User: How can a nanobody grip a helical surface where hydrophobic side chains lie among charged ones? The target is a plasmid stabilization protein from Hyphomicrobiales.

Target sequence: MAEVVYSRQARADMLDVWLWIAETSGATMADTLIERIERRVSMLANHPEMGPVRPEIAEAARVLVSERWLVLYCIDEMLVRIVRVVDGARDLRQIEWSTSGKPAARS

Starting nanobody: QVQLVESGGGLAKPGGSLRLSCVATGTIDKILQMGWYRQAPGKDRELVAEILLPTMIDYADSVKGRFTISRDDAKNAVYLQMSDLKSEDTAVYYCNILVYRKRGGESSSTHYWGQGTRVTVSS

The two are predicted to dock like this:
């Protein structure tokens, strides 16, 4: 079973998703939809390759579809790193991708 | 409005443990993020650990495996269990929360900081 971790940018993306839903549909709905994304992402612990490869984004990139959102991730041995969570209507070639193994520390 | 009260700091020996607590009081609609930062003398404030939304936890590399962050939503509290303390952990530790508010159709989010609690690790 792989460990699933969110990068700093993916955490920021999830906060942005929460805020967007809360603005349009309220905080209770935002909590509900974020839980759905997290639940779908947690399936990667047992099925890390369920999202198809998307080399046009980055060499190791994979994409998991969660309703209207795309979860961009990569696999490093027993680690699944969530790199981005973006609206499915976005052009994937415009999405910034960090290939470093570590999120930056806040300071 | 919102006030944070940290406690649990103090003097510890290398290899020892401390547990920091932070309780938020006041009118709190929704807390989106809870975390601990620290500042050693002559250094910039740095993230130690944070919880974003209900489940997304992050740690500074220097504390992974030694520190554990947790929250208690009923008390609006966040905790930092510090184990295997080292001299480089000596700092003032600050609690921070991000509070979401929506009033009259406008929404905002605001960070609140505690006053800090000192942790000293020395032989």
């Amino acid at each position: 079973m792989a460990e699933v971790v969110y990068s700093r940018q993916a955490r920021a993306d999830m906060l942005d998703v929460w805020l967007w839903i809360a603005e349009t549909s309220g905080a209770t709905m935002a909590d509900t939809l974020i839980e759905r994304i997290e639940r779908r992402v947690s399936m990667l612990a047992n099925h890390p390759e369920m999202g198809p490869v998307r080399p046009e984004i980055a060499e190791a990139a994979r994409v998991l579809v969660s309703e209207r959102w795309l979860v961009l991730y990569c696999i490093d041995e027993m680690l699944v790193r969530i790199v981005r969570v973006v609206d499915g209507a976005r052009d994937l070639r415009q999405i910034e991708w960090s290939t470093s193994g570590k999120p930056a520390a806040r300071s | 409005q919102v006030q944070l009260v940290e406690s649990g700091g103090g003097l510890a020996k290398p290899g020892g443990s401390l547990r920091l607590s932070c309780v938020a009081t006041g009118t709190i609609d929704k807390i989106l993020q809870m975390g601990w930062y620290r500042q050693a003398p002559g250094k910039d404030r740095e993230l130690v650990a944070e919880i974003l939304l209900p489940t997304m936890i992050d740690y500074a590399d220097s504390v992974k495996g030694r520190f554990t962050i947790s929250r208690d939503d009923a008390k609006n509290a966040v905790y930092l269990q510090m184990s295997d303390l080292k001299s480089e952990d000596t700092a003032v530790y600050y609690c921070n929360i991000l509070v979401y508010r929506k009033r009259g159709g406008e929404s905002s989010s605001t960070h609140y900081w505690g006053q800090g609690t000192r942790v000293t690790v020395s032989s």

Advisor: It has to cover the hydrophobic groups while leaving the charges with partners or water. The structures and binding outcomes here are all predictions, unsupported by experiment. Numbering is sequential along each chain and follows no antibody scheme.

At the start, binder Leu32, Leu52, Leu53, Met56 and Tyr100 cover a patch formed by target Tyr6, Arg11, Met14, Leu15, Trp18, Leu19 and Ala22. Binder Lys30 forms a salt bridge with target Asp31, while binder Thr55 and Ser107 hydrogen-bond to target Glu38 and Glu23, respectively. This is the first parent, the running best against which each new design is compared.

User: What do the binder mutations Leu53Asn and Tyr100Arg do?

Advisor: The design ranks far worse. In the parent, Leu53 rests on target Met14 and Trp18, and Tyr100 on target Trp18, Leu19 and Ala22. The variant has no reliable pose, so lost hydrophobic packing is only a plausible explanation.

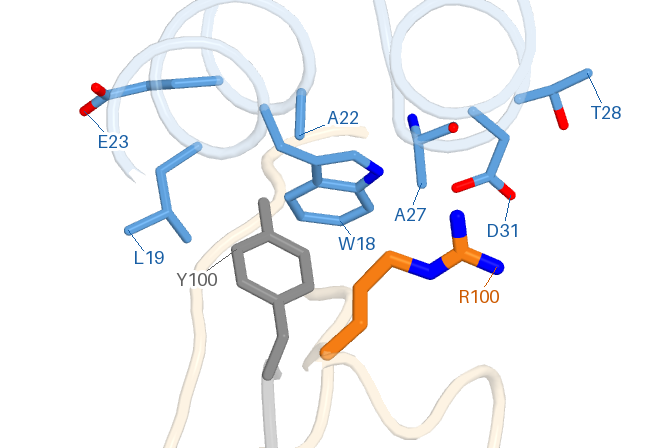
Tyr100Arg is shown near target Trp18, Leu19 and Ala22, with the old side chain gray, the new one orange and target residues blue. These views use one predicted model apiece and draw its polar contacts as dashes; some don't hold up in repeat predictions, and the text doesn't count them.

User: What about Glu50Gln, Met56Asn and Asp58Ile?

Advisor: Together they are expected to hurt. Binder position 50 loses its salt bridge to target Arg106, and Asn56 keeps target Tyr6 but gives up Arg11 and Met14. Binder Ile58 still meets target Arg11. Elsewhere, binder Pro54 gains target Glu38 and binder Leu52 loses target Leu15. Both lost packing and lost charge pairing may contribute.

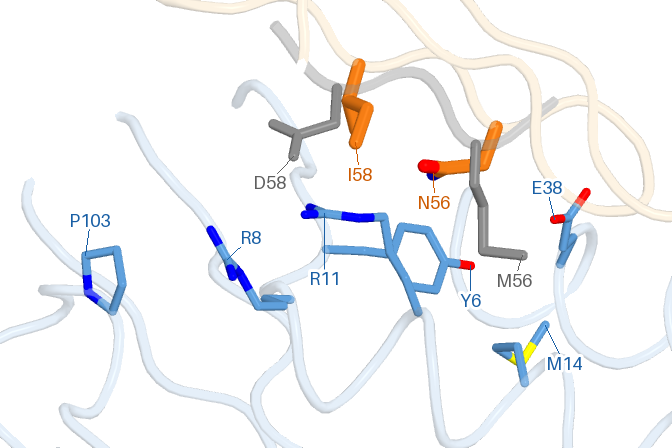
Met56Asn and Asp58Ile are shown with target Tyr6, Arg8, Arg11 and Met14.

User: How does Leu52Ile with Tyr100His fare?

Advisor: It ranks worse. Binder Ile52 keeps leucine's contacts with target Arg11 and Leu15, while His100 holds target Trp18 and Leu19 but misses Ala22. The smaller, more polar ring may cover the patch less well, though neither mutation is tested alone.

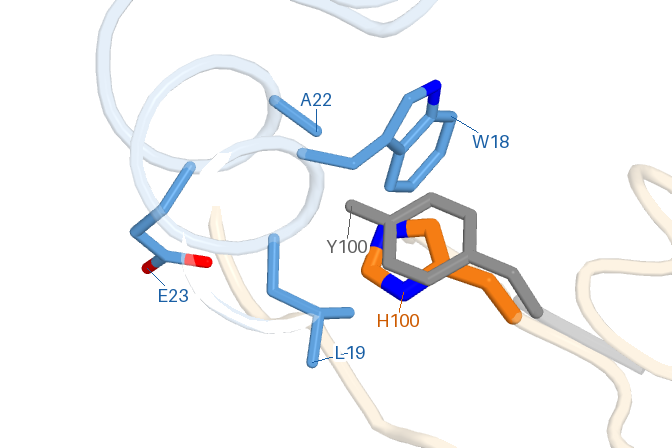
Tyr100His is shown beside target Trp18, Leu19, Ala22 and Glu23.

User: And Thr55His, Asp58Tyr and Tyr100Asn?

Advisor: These are predicted to diminish binding sharply. Binder position 55 trades its hydrogen bond to target Glu38 for glancing contact with Glu35 and Glu38. Binder Asn100 only grazes target Trp18 and Leu19, while Tyr58 stays against target Arg11. A polar anchor and a hydrophobic one appear to weaken together.

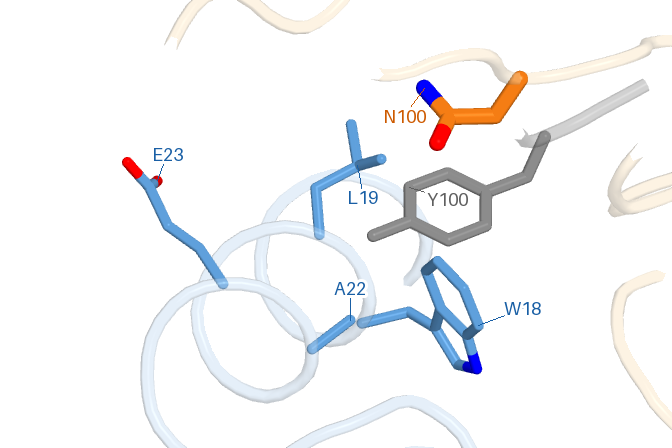
Target Trp18, Leu19 and Ala22 are drawn around Tyr100Asn.

User: What happens with Ile57Glu, Asp58Tyr and Tyr100Arg?

Advisor: This design ranks far below the parent. Binder position 57 has no stable contact either way, and Tyr58 keeps target Arg11. Binder Arg100 retains target Trp18 but loses Leu19 and Ala22, perhaps because a charged tip suits them less than a ring does. New packing by binder Leu32, Met56 and Ser107, on target Leu19, Glu38 and Glu23 respectively, does not compensate.

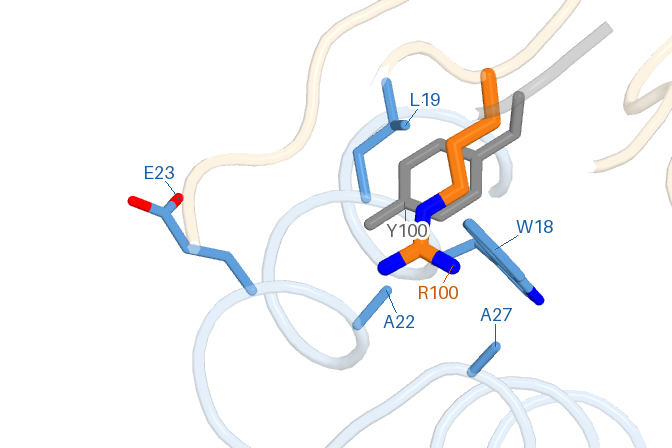
Tyr100Arg is shown with target Trp18, Leu19, Ala22 and Ala27.

User: How about Lys30Ala, Leu32Phe and Glu50Ser?

Advisor: They are predicted to be very harmful. The parent's Lys30 lies on target Trp18 and pairs with Asp31, its Leu32 meets target Leu15 and Trp18, and its Glu50 pairs with target Arg106. Removing those charges or crowding the patch could matter, but no dependable pose emerges to show which.

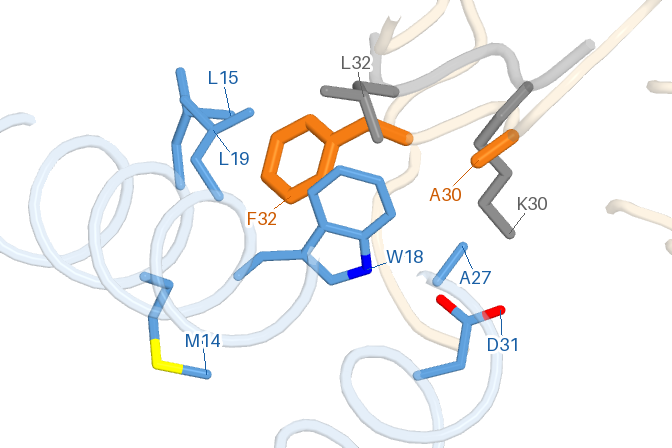
Leu32Phe and Lys30Ala are shown near target Leu15, Trp18 and Asp31.

User: What comes of Leu52Arg and Ile57Val?

Advisor: The pair is expected to hurt. Binder Leu52 sits against target Arg11 and Leu15, whereas arginine merely brushes Arg11, possibly because like charges repel. Binder position 57 remains without a stable contact, and new packing of binder Pro54 on target Ile34 and Glu38 does not offset the loss.

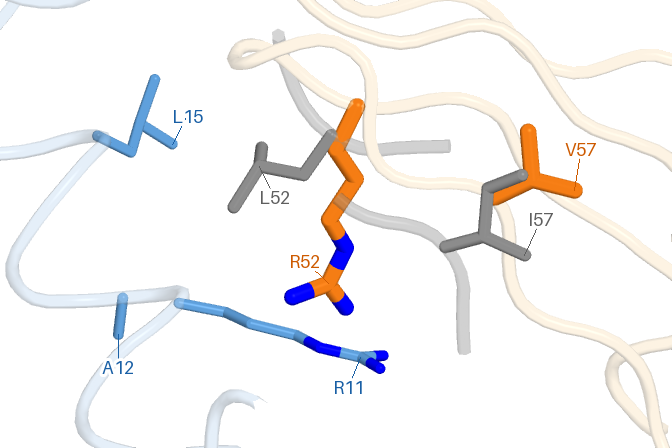
Leu52Arg and Ile57Val are shown with target Arg11, Ala12 and Leu15.

User: And Glu50Trp, Leu52Asp and Tyr100Met?

Advisor: That combination ranks far worse. It replaces the binder side chains that pair with target Arg106 and lie along the helix from Arg11 to Ala22. A carboxylate beside target Leu15 could be costly, but the modelled complex is too uncertain to explain the result.

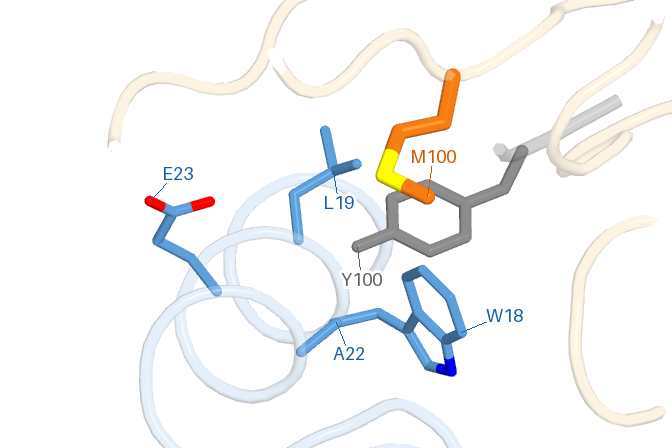
Tyr100Met is shown beside target Trp18, Leu19 and Ala22.

User: What do Leu53Phe and Met56Ile do?

Advisor: They are predicted to boost binding, and this design becomes the parent. In CDR2, Phe53 keeps target Met14 and Trp18 and also reaches Ile34. Binder Ile56 preserves methionine's contacts with target Tyr6, Arg11 and Met14. The larger ring plausibly fills the hydrophobic patch more fully, although the gain belongs to the pair.

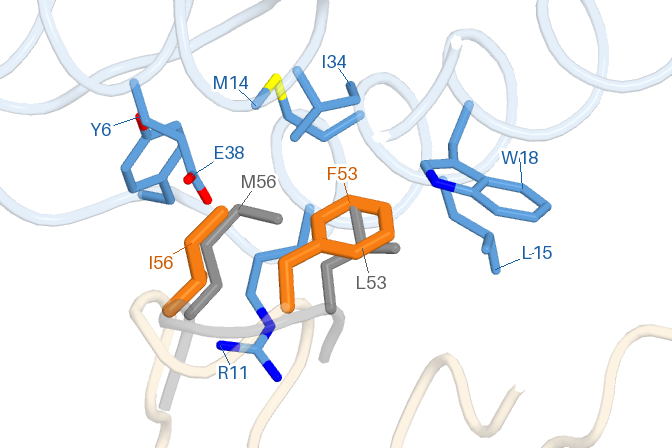
Leu53Phe and Met56Ile are shown with target Tyr6, Arg11, Met14, Trp18 and Ile34.

User: From that parent, how do Phe53Val and Lys102His fare?

Advisor: The design ranks worse. Binder Val53 loses target Met14 and Trp18 and hardly reaches Ile34, suggesting it is too short. Binder His102 loses lysine's faint contact with target Ala22 and Glu23. The hydrogen bond from binder Ser107 to target Glu23 also disappears, though binder Pro54 picks up target Glu38.

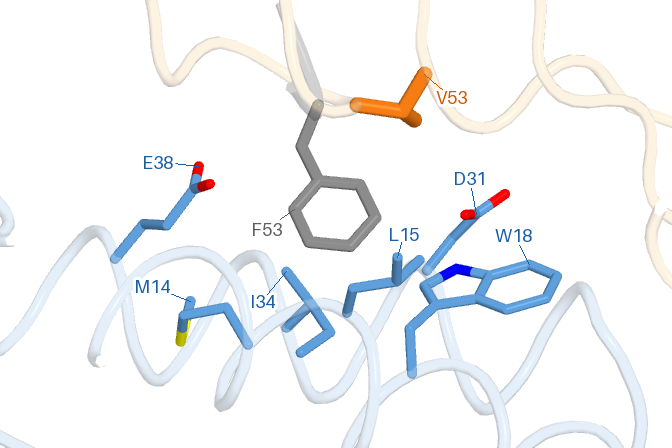
Phe53Val is shown among target Met14, Trp18 and Ile34.

User: What about Gln33Lys, Thr55Ser and Ser108Thr?

Advisor: They are predicted to be harmless, ranking about level with the parent, which stays. Binder positions 33 and 108 make no lasting contact before or after. Binder Ser55 keeps the hydrogen bond to target Glu38 and adds a backbone one, so threonine's methyl group seems dispensable.

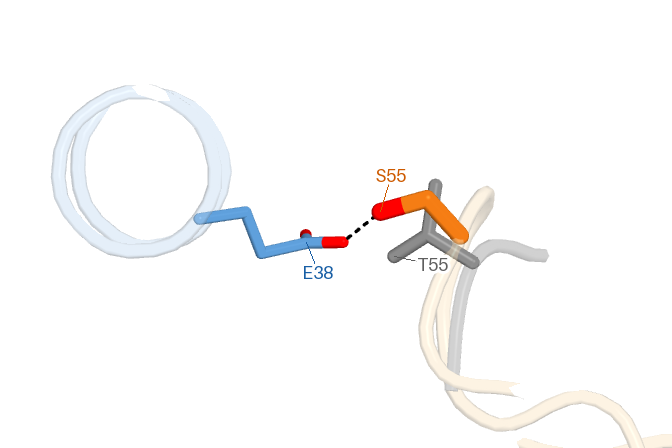
Thr55Ser is shown with target Glu38.

User: And Gln33Ile with Asp58Asn?

Advisor: The ranking is essentially unchanged, and neither is carried forward. Binder Ile33 gains only a light touch on target Leu15. Binder Asn58 still rests on target Arg11 but lacks the salt bridge to Arg8 that aspartate makes in this parent, suggesting that this bridge is not essential.

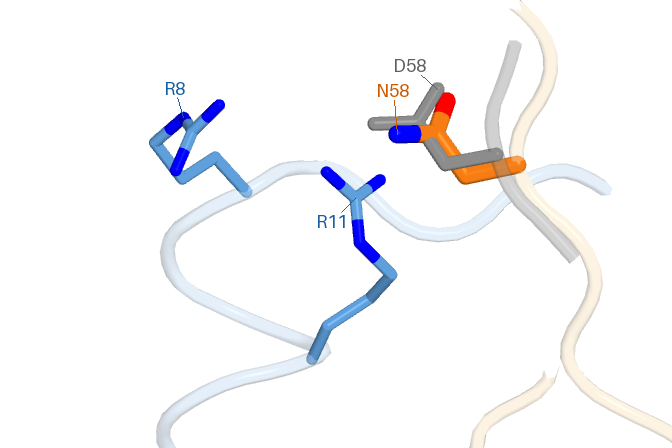
Asp58Asn is shown near target Arg8 and Arg11.

User: How do Ile56Asp and Tyr100Lys compare?

Advisor: They are expected to hurt greatly. Charges replace binder Ile56, which covers target Tyr6, Arg11 and Met14, and binder Tyr100, which covers target Trp18, Leu19 and Ala22. Stripping water from charged groups is costly, a possible cause that remains conjecture without a trustworthy pose.

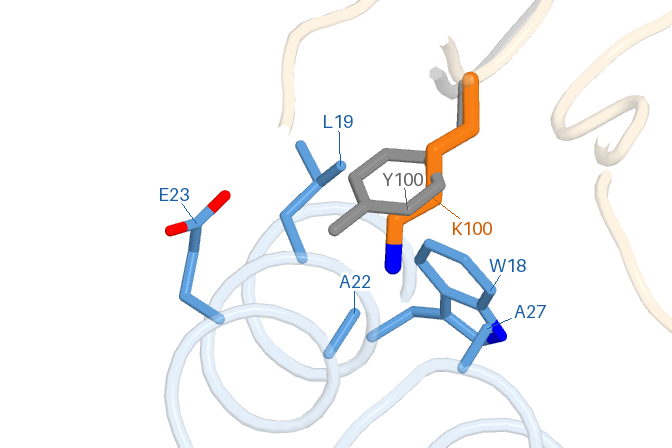
Tyr100Lys is laid onto the parent's pose beside target Trp18, Leu19 and Ala22.

User: What about Lys102Arg and Glu106Ile in the binder's CDR3?

Advisor: The design ranks about the same, so the parent stays. Binder Arg102 forms a salt bridge with target Glu23, which lysine only skims, and binder position 106 has no stable contact either way. The new bridge brings no evident gain, and the contacts do not say why.

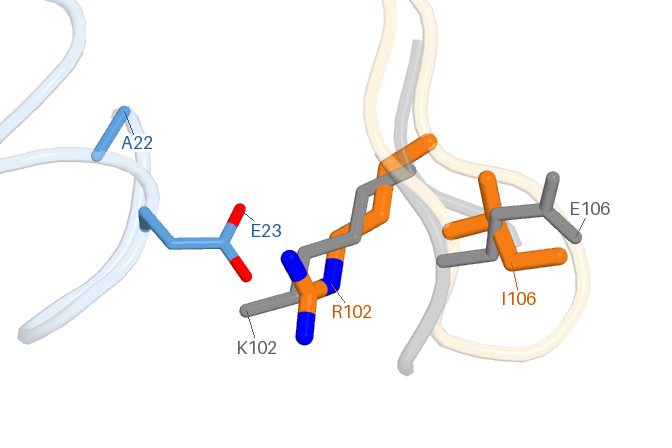
Lys102Arg and Glu106Ile are shown with target Ala22 and Glu23.

User: What happens with Phe53Ile, Tyr100His and Ser107Thr?

Advisor: Binding is predicted to diminish greatly. Binder Ile53 loses target Met14 and Ile34, and binder His100 loses target Leu19 and Ala22, leaving each on Trp18 alone. Binder Thr107 retains the hydrogen bond to target Glu23, so reduced hydrophobic coverage is the likelier cause.

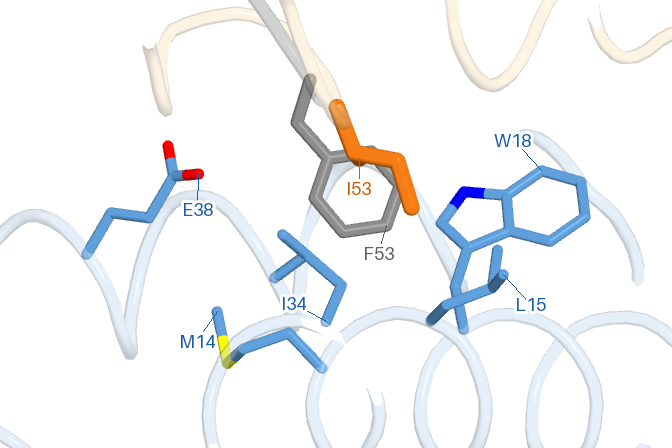
Target Met14, Trp18 and Ile34 are drawn around Phe53Ile.

User: And Gln33Lys, Pro54Lys and Thr55Ser?

Advisor: This design ranks far better and becomes the parent. Where binder Pro54 has no stable contact, Lys54 lies against target Glu35 and forms a salt bridge with it. Binder Ser55 again adds a backbone hydrogen bond to target Glu38, binder Lys33 finds no steady partner, and binder Leu52 loses target Leu15. Gln33Lys and Thr55Ser are neutral alongside Ser108Thr, which points to Pro54Lys, though it is never tested alone.

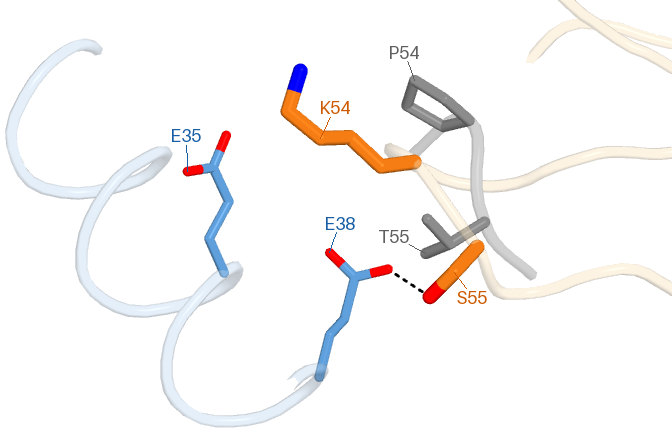
Thr55Ser and Pro54Lys are shown with target Glu35 and Glu38.

User: Which design is best overall?

Advisor: The one carrying Gln33Lys, Leu53Phe, Pro54Lys, Thr55Ser and Met56Ile. It ranks far better than the start, and its interface is predicted with confidence.

Its sequence: QVQLVESGGGLAKPGGSLRLSCVATGTIDKILKMGWYRQAPGKDRELVAEILFKSIIDYADSVKGRFTISRDDAKNAVYLQMSDLKSEDTAVYYCNILVYRKRGGESSSTHYWGQGTRVTVSS

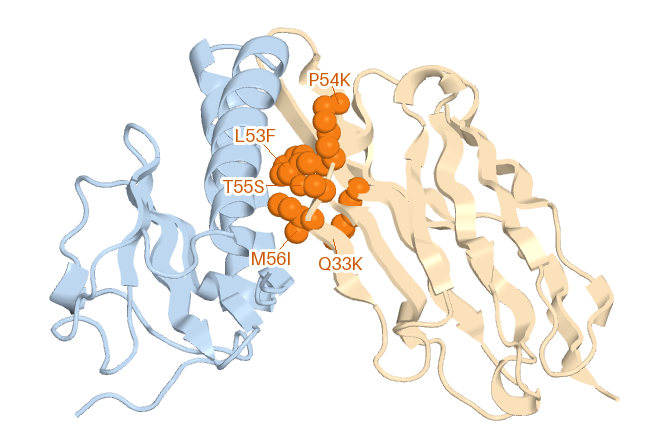
The whole final complex is shown with the target pale blue, the binder pale orange and the side chains that differ from the start as orange spheres.

User: What does this target want from a binder?

Advisor: The predictions favor broad hydrophobic coverage around target Trp18. Large aromatic rings suit the binder here, with Phe53 extending to target Met14, Leu15 and Ile34, and Tyr100 to target Leu19 and Ala22. Aliphatic binder residues complete the patch: Leu32 and Leu98 on target Leu15, Leu52 on target Arg11, and Ile56 on target Tyr6 and Met14.

Around that patch they favor complementary polar groups. Binder Lys30 and Lys54 pair with target Asp31 and Glu35, and binder Glu50 and Asp58 both pair with target Arg11 in the final model. Small hydroxyl side chains at binder positions 55 and 107 meet target Glu38 and Glu23. An extra salt bridge does not always improve the ranking, however.

The predictions disfavor smaller side chains at binder position 53, polar or charged ones at 52 and 56, and every tested replacement of Tyr100. Those mutations all come with others, so the case for preserving the whole hydrophobic patch is firmer than the case for any single residue.